# Substitutions in an antibody Fv against a Phenylobacterium globin

The target was a globin from an unclassified Phenylobacterium.

Target sequence: MSDLVAQSLEAVAEKVGDPGSRIYARLFAAFPDMEPLFWRDASGSIRGEMLAVAFQCLLDLDGAYAENFIRAERLNHDGFGVDPVAFQSFFPIVMETCREILADDWTGEMQTAWDQRLRRIAALTLGGA

Starting Fv, numbered sequentially along each chain: VH: EVQLQQSGAELVKPGASVKLSCTASGFVSIFEFIHWVKQRPEQGLEWIGRIYLYNGETKYDPKFQGKATITADTSSNTAYLQLSSLTSEDTAVYYCARGDLMEYWGQGTTLTVSS VL: DIVLTQSQKFMSTSVGDRVSVTCKASQNVDHLFAWYQQKPGQSPKALIYSVSTRHSGVPDRFTGSGSGTDFTLTISNVQSEDLAEYFCQQNNYFPFTFGGGTKLEIK

Computed backbone of the complex, before any changes:
């Protein structure tokens, strides 16, 4: 009940199953410079791993774990040359994808919960920005 | 739903500057882009640039570098487009659009630059 | 800049018809391609993104297709309210660019 981010992700899964292809379509539409970074990902396993980590960060209500994990992941992506601004935008892309999929089922309470969650994540990913 | 309300029509003289506004309401998040788009009757739609509300980061079409300045005030959910050194070429309707796919559009602001 | 060409500036059709609006990109834009509708006196409305995915609330009679450089918006069973100008857009390369528009008139 109180975790509307988790509830919205569950609702998305029930409507469309795995939203991964829509998430990456939206990501590349917003940040076309990111698409070439995945050219080595022939099997799609890197995209799948990134998405799984992103979901863990969004679903982890244990704030301290999420904060430490996101800081470690930011350092890892900086090592691959990923633009920090593009990386920090990945989580809002997930929100926008969920909002579009849920359509009329998206509520103001969901929007508030997502905004609060994204502020916490952004503070960890934008700490050096 | 997201609603975008733009400032009213402007009639200005060449050489002046103008600042147009776009205020969002409804399902609003600072983790979204606001884009500005120019439309002239015979020239179609031109993307000017965008701003990421959370951190103020902007990106512009090079054609508008020096002409346009995009800013935002996150506390009021308002984005601004400032146009400088106005000429007749700047006469147009200016739209703001929100979202990564430019899903939500304001009603447009008509700017007329007339001597 | 990627140039998008909508070769037909004006098209005329009748209620119930099927009409296709075409758009050609100056280079491959992959599947990062969108369509917008602008009715007279109104702001643009997003119809389709990623070539063929309809935005929420867009009727099924609007379909998008194409790949690479050649893209099509098809309106089946045209209705009187489809009187509008239709713009293609690419978002694979900055700056994002739009086609010149195709005005659809209903007889």
């Amino acid at each position: 009940m109180s975790d509307l981010v988790a509830q919205s992700l569950e609702a998305v899964a029930e409507k469309v199953g795995d939203p991964g292809s829509r998430i990456y379509a939206r990501l590349f539409a917003a940040f076309p410079d990111m698409e070439p970074l995945f050219w080595r990902d022939a099997s799609g396993s890197i995209r799948g791993e990134m998405l799984a980590v992103a979901f863990q960060c969004l679903l982890d209500l244990d704030g301290a774990y999420a904060e430490n994990f996101i800081r470690a992941e930011r350092l890892n992506h900086d090592g691959f040359g990923v633009d920090p601004v593009a990386f920090q935008s990945f989580f809002p892309i997930v929100m926008e994808t969920c909002r579009e999929i849920l359509a009329d089922d998206w509520t103001g309470e969901m929007q508030t919960a997502w905004d609060q969650r994204l502020r916490r994540i952004a503070a960890l990913t934008l700490g050096g920005a | 739903e997201v609603q975008l309300q733009q400032s009213g029509a402007e009639l200005v003289k060449p050489g002046a500057s103008v600042k147009l506004s776009c205020t969002a309401s409804g399902f609003v998040s600072i983790f979204e882009f606001i884009h500005w788009v120019k439309q002239r009757p015979e020239q179609g739609l031109e993307w000017i640039g965008r701003i990421y509300l959370y951190n103020g980061e902007t990106k512009y079409d090079p054609k508008f570098q020096g002409k346009a300045t995009i800013t935002a005030d996150t506390s009021s959910n308002t984005a601004y487009l400032q146009l400088s050194s106005l000429t007749s070429e700047d006469t147009a309707v200016y739209y703001c659009a929100r979202g990564d796919l430019m899903e939500y559009w304001g009603q447009g602001t008509t700017l007329t630059v007339s001597s | 800049d990627i140039v998008l060409t909508q070769s037909q500036k004006f098209m005329s059709t009748s209620v119930g018809d099927r009409v296709s609006v075409t758009c050609k990109a100056s280079q491959n834009v992959d599947h990062l391609f969108a369509w917008y509708q602008q009715k007279p006196g109104q702001s643009p409305k997003a119809l389709i993104y990623s070539v063929s995915t309809r935005h929420s609330g867009v009727p099924d009679r609007f379909t998008g297709s194409g790949s690479g450089t050649d893209f099509t918006l098809t309106i089946s069973n045209v209705q009187s309210e489809d009187l509008a100008e239709y713009f293609c857009q690419q978002n694979n390369y900055f700056p994002f660019t739009f086609g010149g528009g195709t005005k659809l008139e209903i007889k």

Every structure and binding outcome here is a prediction from a modeled interface, not a measurement.

## Trial 1

VH F31N+E57R ranked far worse than the starting design. VH F31 had rested against target P92, L118, R119 and A122, while VH E57 only grazed target V85. The variant could not be placed reliably. A short, polar asparagine may have covered that patch poorly, but neither substitution was tested alone.

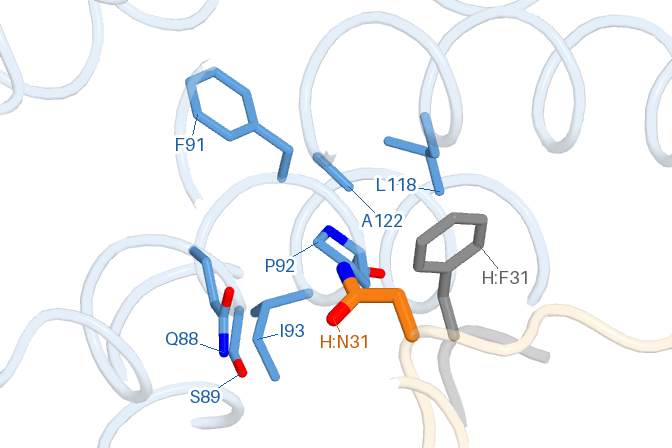
VH F31N overlaid on the earlier pose near target P92, L118 and A122, with the old side chain gray, the new one orange and target residues blue. Throughout, dashed lines are the polar contacts of just the one model drawn; the discussion ignores those that don't recur across predictions.

## Trial 2

VH F27L+F33E also ranked far worse. VH F27 had covered target W106, T107, G108 and Q111, and VH F33 had met target F31. No dependable complex emerged, perhaps because one ring gave way to a smaller side chain and the other to a charge beside a nonpolar partner.

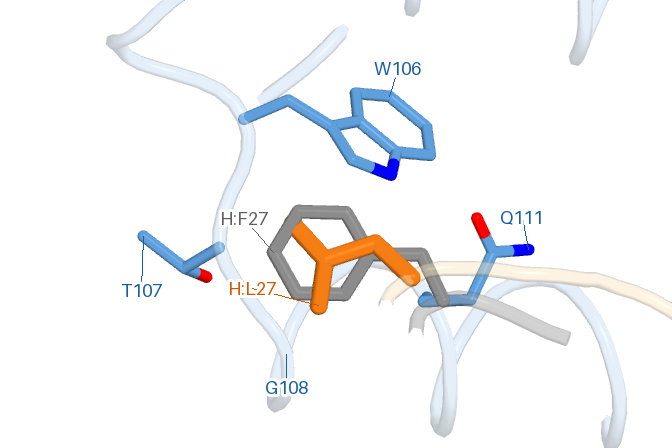
VH F27L beside target W106, T107, G108 and Q111.

## Trial 3

With VL F33L+H55F, the design ranked better. VL position 33 had no stable target contact before or after, and VL position 55 only brushed target E100 with either ring. VL Y49 lost its hydrogen bond to that glutamate, so the contacts did not explain the gain. Both substitutions entered the working design.

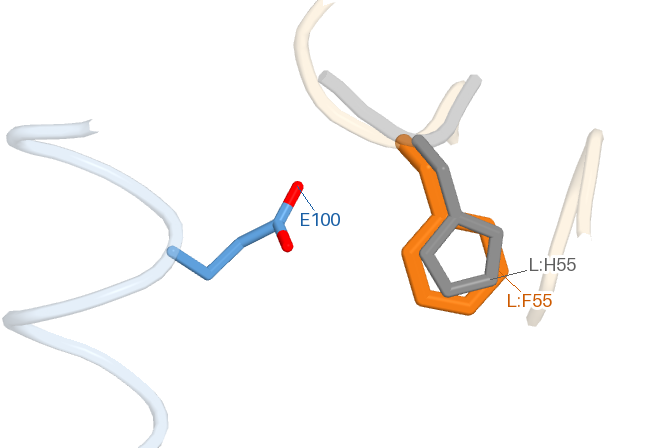
VL H55F near target E100.

## Trial 4

VH F33V + VL Y49D ranked far worse than the working design. VH F33 had lain against target F31, while the framework residue VL Y49 skimmed target R22 and A25. The new binding mode was uncertain. Valine may have been too short to replace the ring, or aspartate poorly accommodated in the framework.

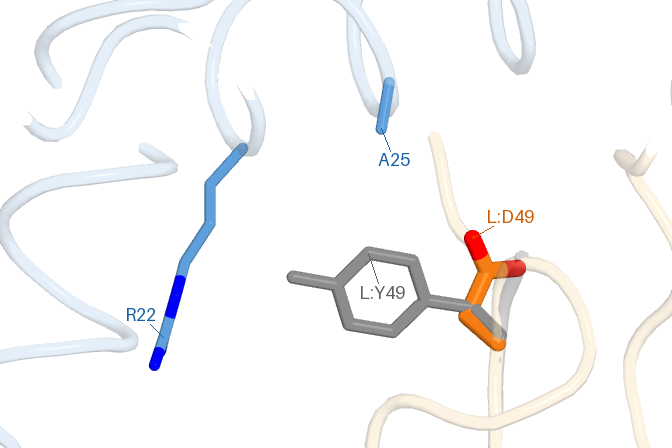
VL Y49D overlaid on the earlier pose near target R22 and A25.

## Trial 5

The pair VH S29N+R50A ranked far worse and gave no trustworthy pose. VH S29 had touched target M95 and hydrogen-bonded to target D115, and VH R50 had bonded to the backbone of target A30. An alanine side chain cannot donate that bond, a plausible cause of the drop.

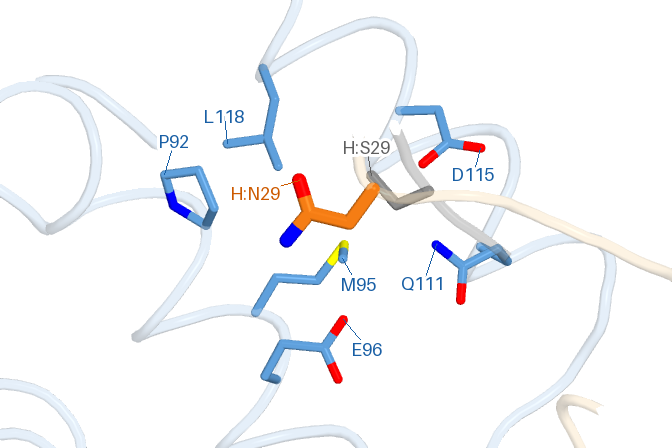
VH S29N among target residues including M95, Q111 and D115.

## Trial 6

VH S29Y+L101D likewise ranked far worse, leaving the complex unresolved. Tyrosine may have crowded the serine's site by target M95 and D115. Aspartate, although opposite in charge to target R26, removed the nonpolar surface that VH L101 had laid against it.

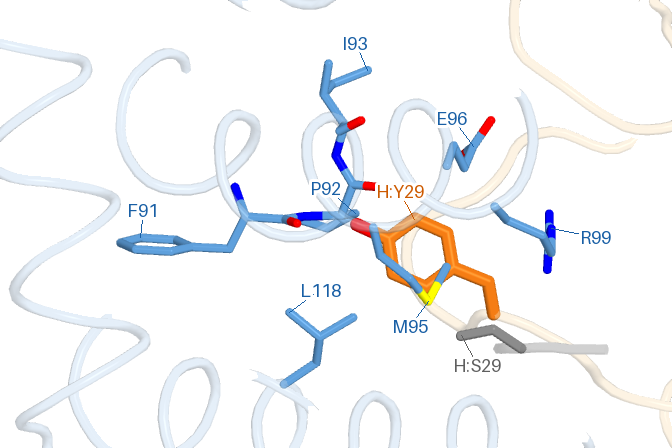
VH S29Y overlaid on the earlier pose near target P92, M95 and E96.

## Trial 7

VH D100S + VL N91S ranked better. VH D100, in CDR-H3, had held a negative charge close to target E96. Serine gave up packing against target A30 and I93, but kept the backbone bond to target E96 and added hydrogen bonds to target R26 and E96. VL S91 still touched target A29 without asparagine's bond to its backbone, and VL S56 gained hydrogen bonds to target E100.

Trading repulsion for hydrogen bonds probably helped, though the pairing left the credit unassigned. Both substitutions were carried forward.

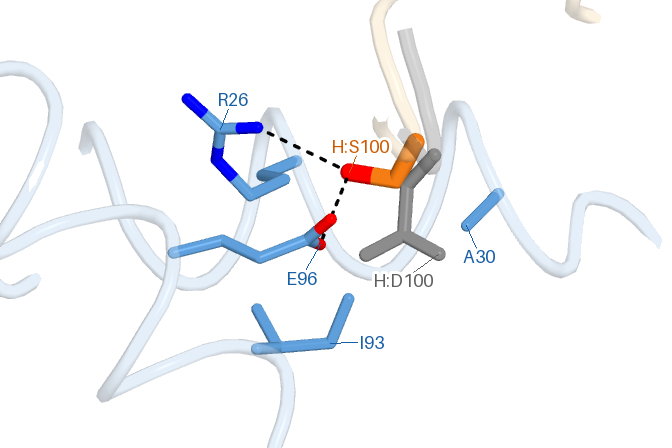
VH D100S with target R26, A30, I93 and E96.

## Trial 8

VH E103D + VL Y93Q left the ranking about the same and was not kept. The shorter VH acid retained both the salt bridge to target R26 and the unfavorable closeness to target E96. VL position 93 remained at the fringe of target P32.

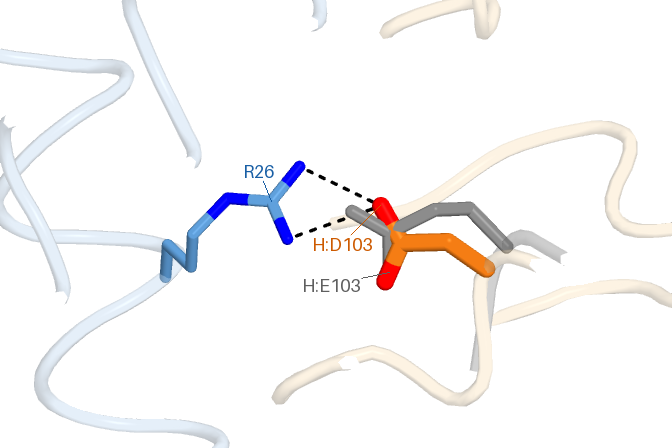
VH E103D beside target R26.

## Trial 9

After VH Y54F+S100I, the design ranked worse. VH F54 met target A122 as tyrosine had. VH I100 added packing against target A29, A30 and I93 but lost the side-chain hydrogen bonds to target R26 and E96, suggesting that polar pairing mattered more here than bulk. VH F27 also lost a backbone bond to target R99, and VH S29 its contact with target M95.

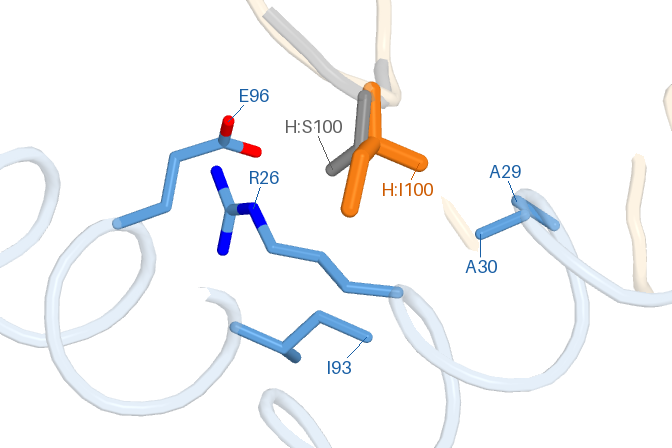
VH S100I with target R26, A29, A30, I93 and E96.

## Trial 10

VL N92S+Y93Q ranked about level with the working design, which stayed as it was. Both positions grazed target P32 before and after, and serine shed only a faint contact with target E35. Such marginal side chains apparently contributed little.

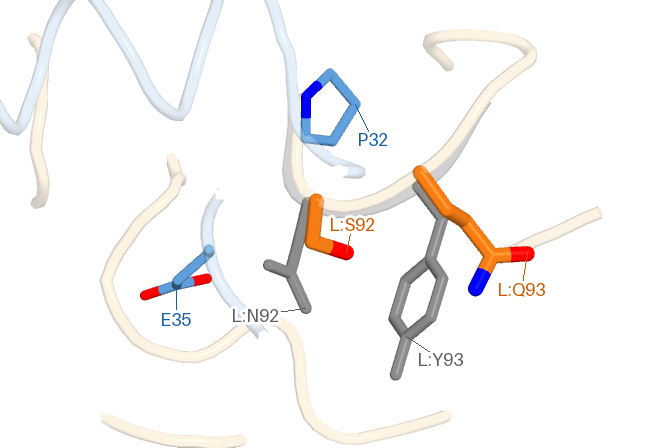
VL N92S+Y93Q near target P32 and E35.

## Trial 11

VH Y54D + VL S91P made no clear difference and was set aside. VH D54 lost tyrosine's contact with target A122, while VL P91 stayed against target A29. VL L32 shifted from target A29 to A25, VH S100 reached target A30, and VL D30 no longer sat near the like charge of target E35. Small gains and losses may have canceled.

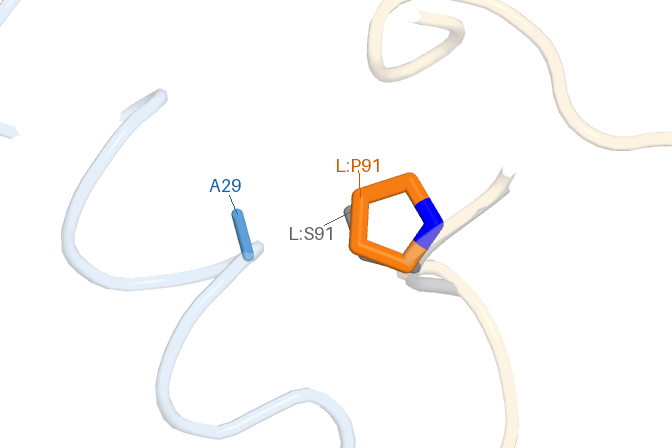
VL S91P beside target A29.

## Trial 12

VH E32Y+F33R ranked far worse, with no reliable placement on the globin. VH E32 had touched target M95 and formed a salt bridge with target R99, despite lying near target E96. Tyrosine could not supply that bridge, and arginine introduced a charge where VH F33 had met target F31. Either could have been responsible.

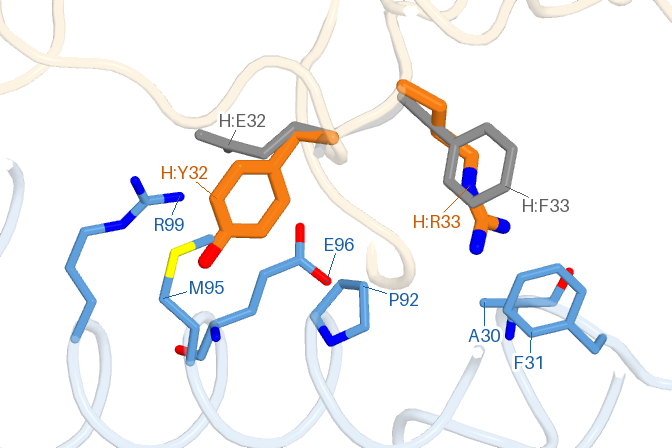
VH E32Y+F33R overlaid on the earlier pose near target F31, M95, E96 and R99.

## Trial 13

The ranking held roughly steady with VH F33L + VL T53I, and neither was adopted. VH L33 only skimmed target A30 and F31, but VH Y52 now packed against the latter, possibly compensating. VL I53 lost threonine's contact with target R22. VL Y49 gained a hydrogen bond to target E100 as VL S56 lost some of its own, and VH Y54 left target A122.

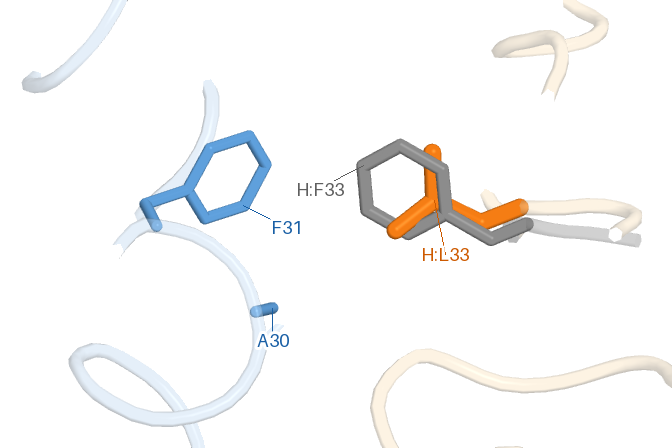
VH F33L near target A30 and F31.

## Trial 14

VH S29N+F31M ranked about the same and was not retained. VH N29 exchanged serine's contacts with target M95 and D115 for packing against target R119. VH M31 lost target P92 but kept target L118 and R119, as suited a long nonpolar side chain. Tolerance of VH S29N here pointed toward VH R50A as the problem in trial 5, although the backgrounds differed.

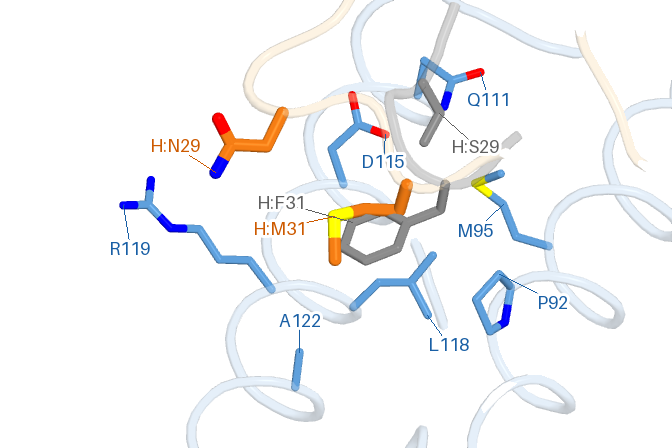
VH S29N+F31M with target P92, M95, D115, L118 and R119.

## Trial 15

VH I30Y+L101E ranked worse. VH position 30 still lay against target R119 and VH position 101 against target R26, so the contacts offered no clear explanation. The glutamate gained no salt bridge, which hinted, together with trial 6, that an acid was a poor replacement for this leucine.

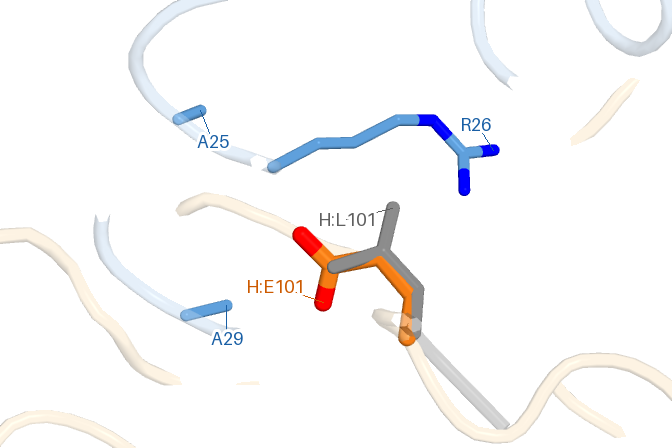
VH L101E near target A25, R26 and A29.

## Trial 16

With VH F31R + VL N92S, the ranking was essentially unchanged, and the working design stood. VH R31 packed against target P92 and L118, perhaps using a long hydrocarbon stem that the asparagine of trial 1 lacked. It and VH I30 lost contact with target R119, and VH Y54 with target A122. VL S92 remained peripheral, while VL S56 gained a bond to the backbone of target I101.

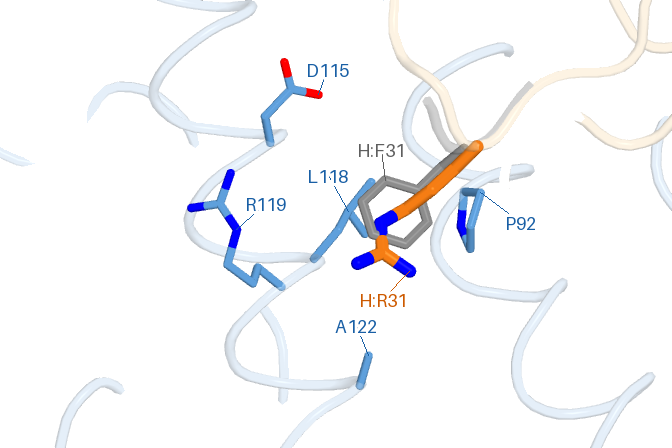
VH F31R with target P92, D115, L118, R119 and A122.

## Trial 17

VH I30D + VL L32K ranked about even and was not carried forward. VH D30 turned packing against target R119 into a salt bridge. VL K32 bridged to target E35, keeping contact with target F28 but losing target A29. The cost of stripping water from the charges, along with lost packing, may have offset the new attraction.

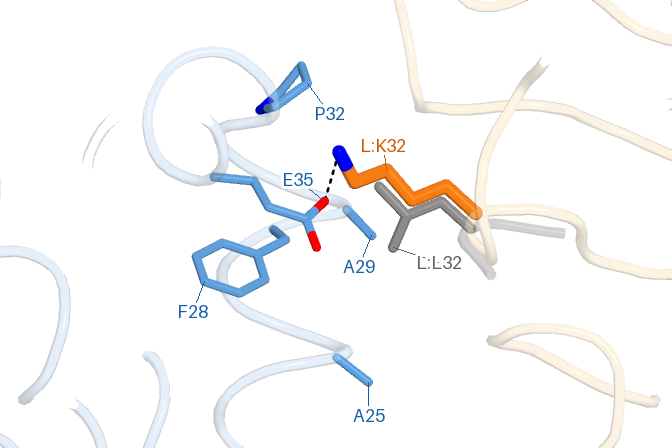
VL L32K near target F28, A29 and E35.

## The final design and what the target favors

The best design came from trial 7 and carried VH D100S and VL F33L+H55F+N91S. It ranked far better than the start, with a confidently predicted interface.

Final Fv: VH: EVQLQQSGAELVKPGASVKLSCTASGFVSIFEFIHWVKQRPEQGLEWIGRIYLYNGETKYDPKFQGKATITADTSSNTAYLQLSSLTSEDTAVYYCARGSLMEYWGQGTTLTVSS VL: DIVLTQSQKFMSTSVGDRVSVTCKASQNVDHLLAWYQQKPGQSPKALIYSVSTRFSGVPDRFTGSGSGTDFTLTISNVQSEDLAEYFCQQSNYFPFTFGGGTKLEIK

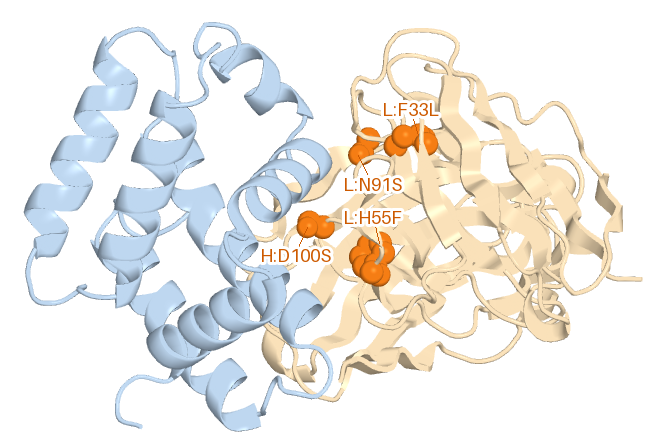
The final complex, with the target pale blue, the binder pale orange and side chains that differ from the start as orange spheres.

CDR-H1 carried much of the modeled interface. The predictions favored keeping the VH F27 ring by target W106 to Q111, and the VH E32 acid opposite target R99. VH position 31 accepted phenylalanine, methionine or arginine, all able to reach target L118. VH position 33 accepted phenylalanine or leucine near target F31. In CDR-H2, VH R50 appeared worth preserving for its bond to the target backbone.

Around target R26 and E96, the predictions favored a small, neutral hydrogen-bonding residue at VH 100, leucine at VH 101 and either acid at VH 103. They also favored VL L33 with F55, for unclear reasons, and accepted serine or proline at VL 91. Extra salt bridges and changes at VL 92 and 93 brought no predicted gain.

The variants to avoid included those with isoleucine at VH 100, an acid at VH 101, a charge or valine at VH 33, asparagine at VH 31 or tyrosine at VH 29. Because every substitution came with a partner, these single-position preferences remain inferences.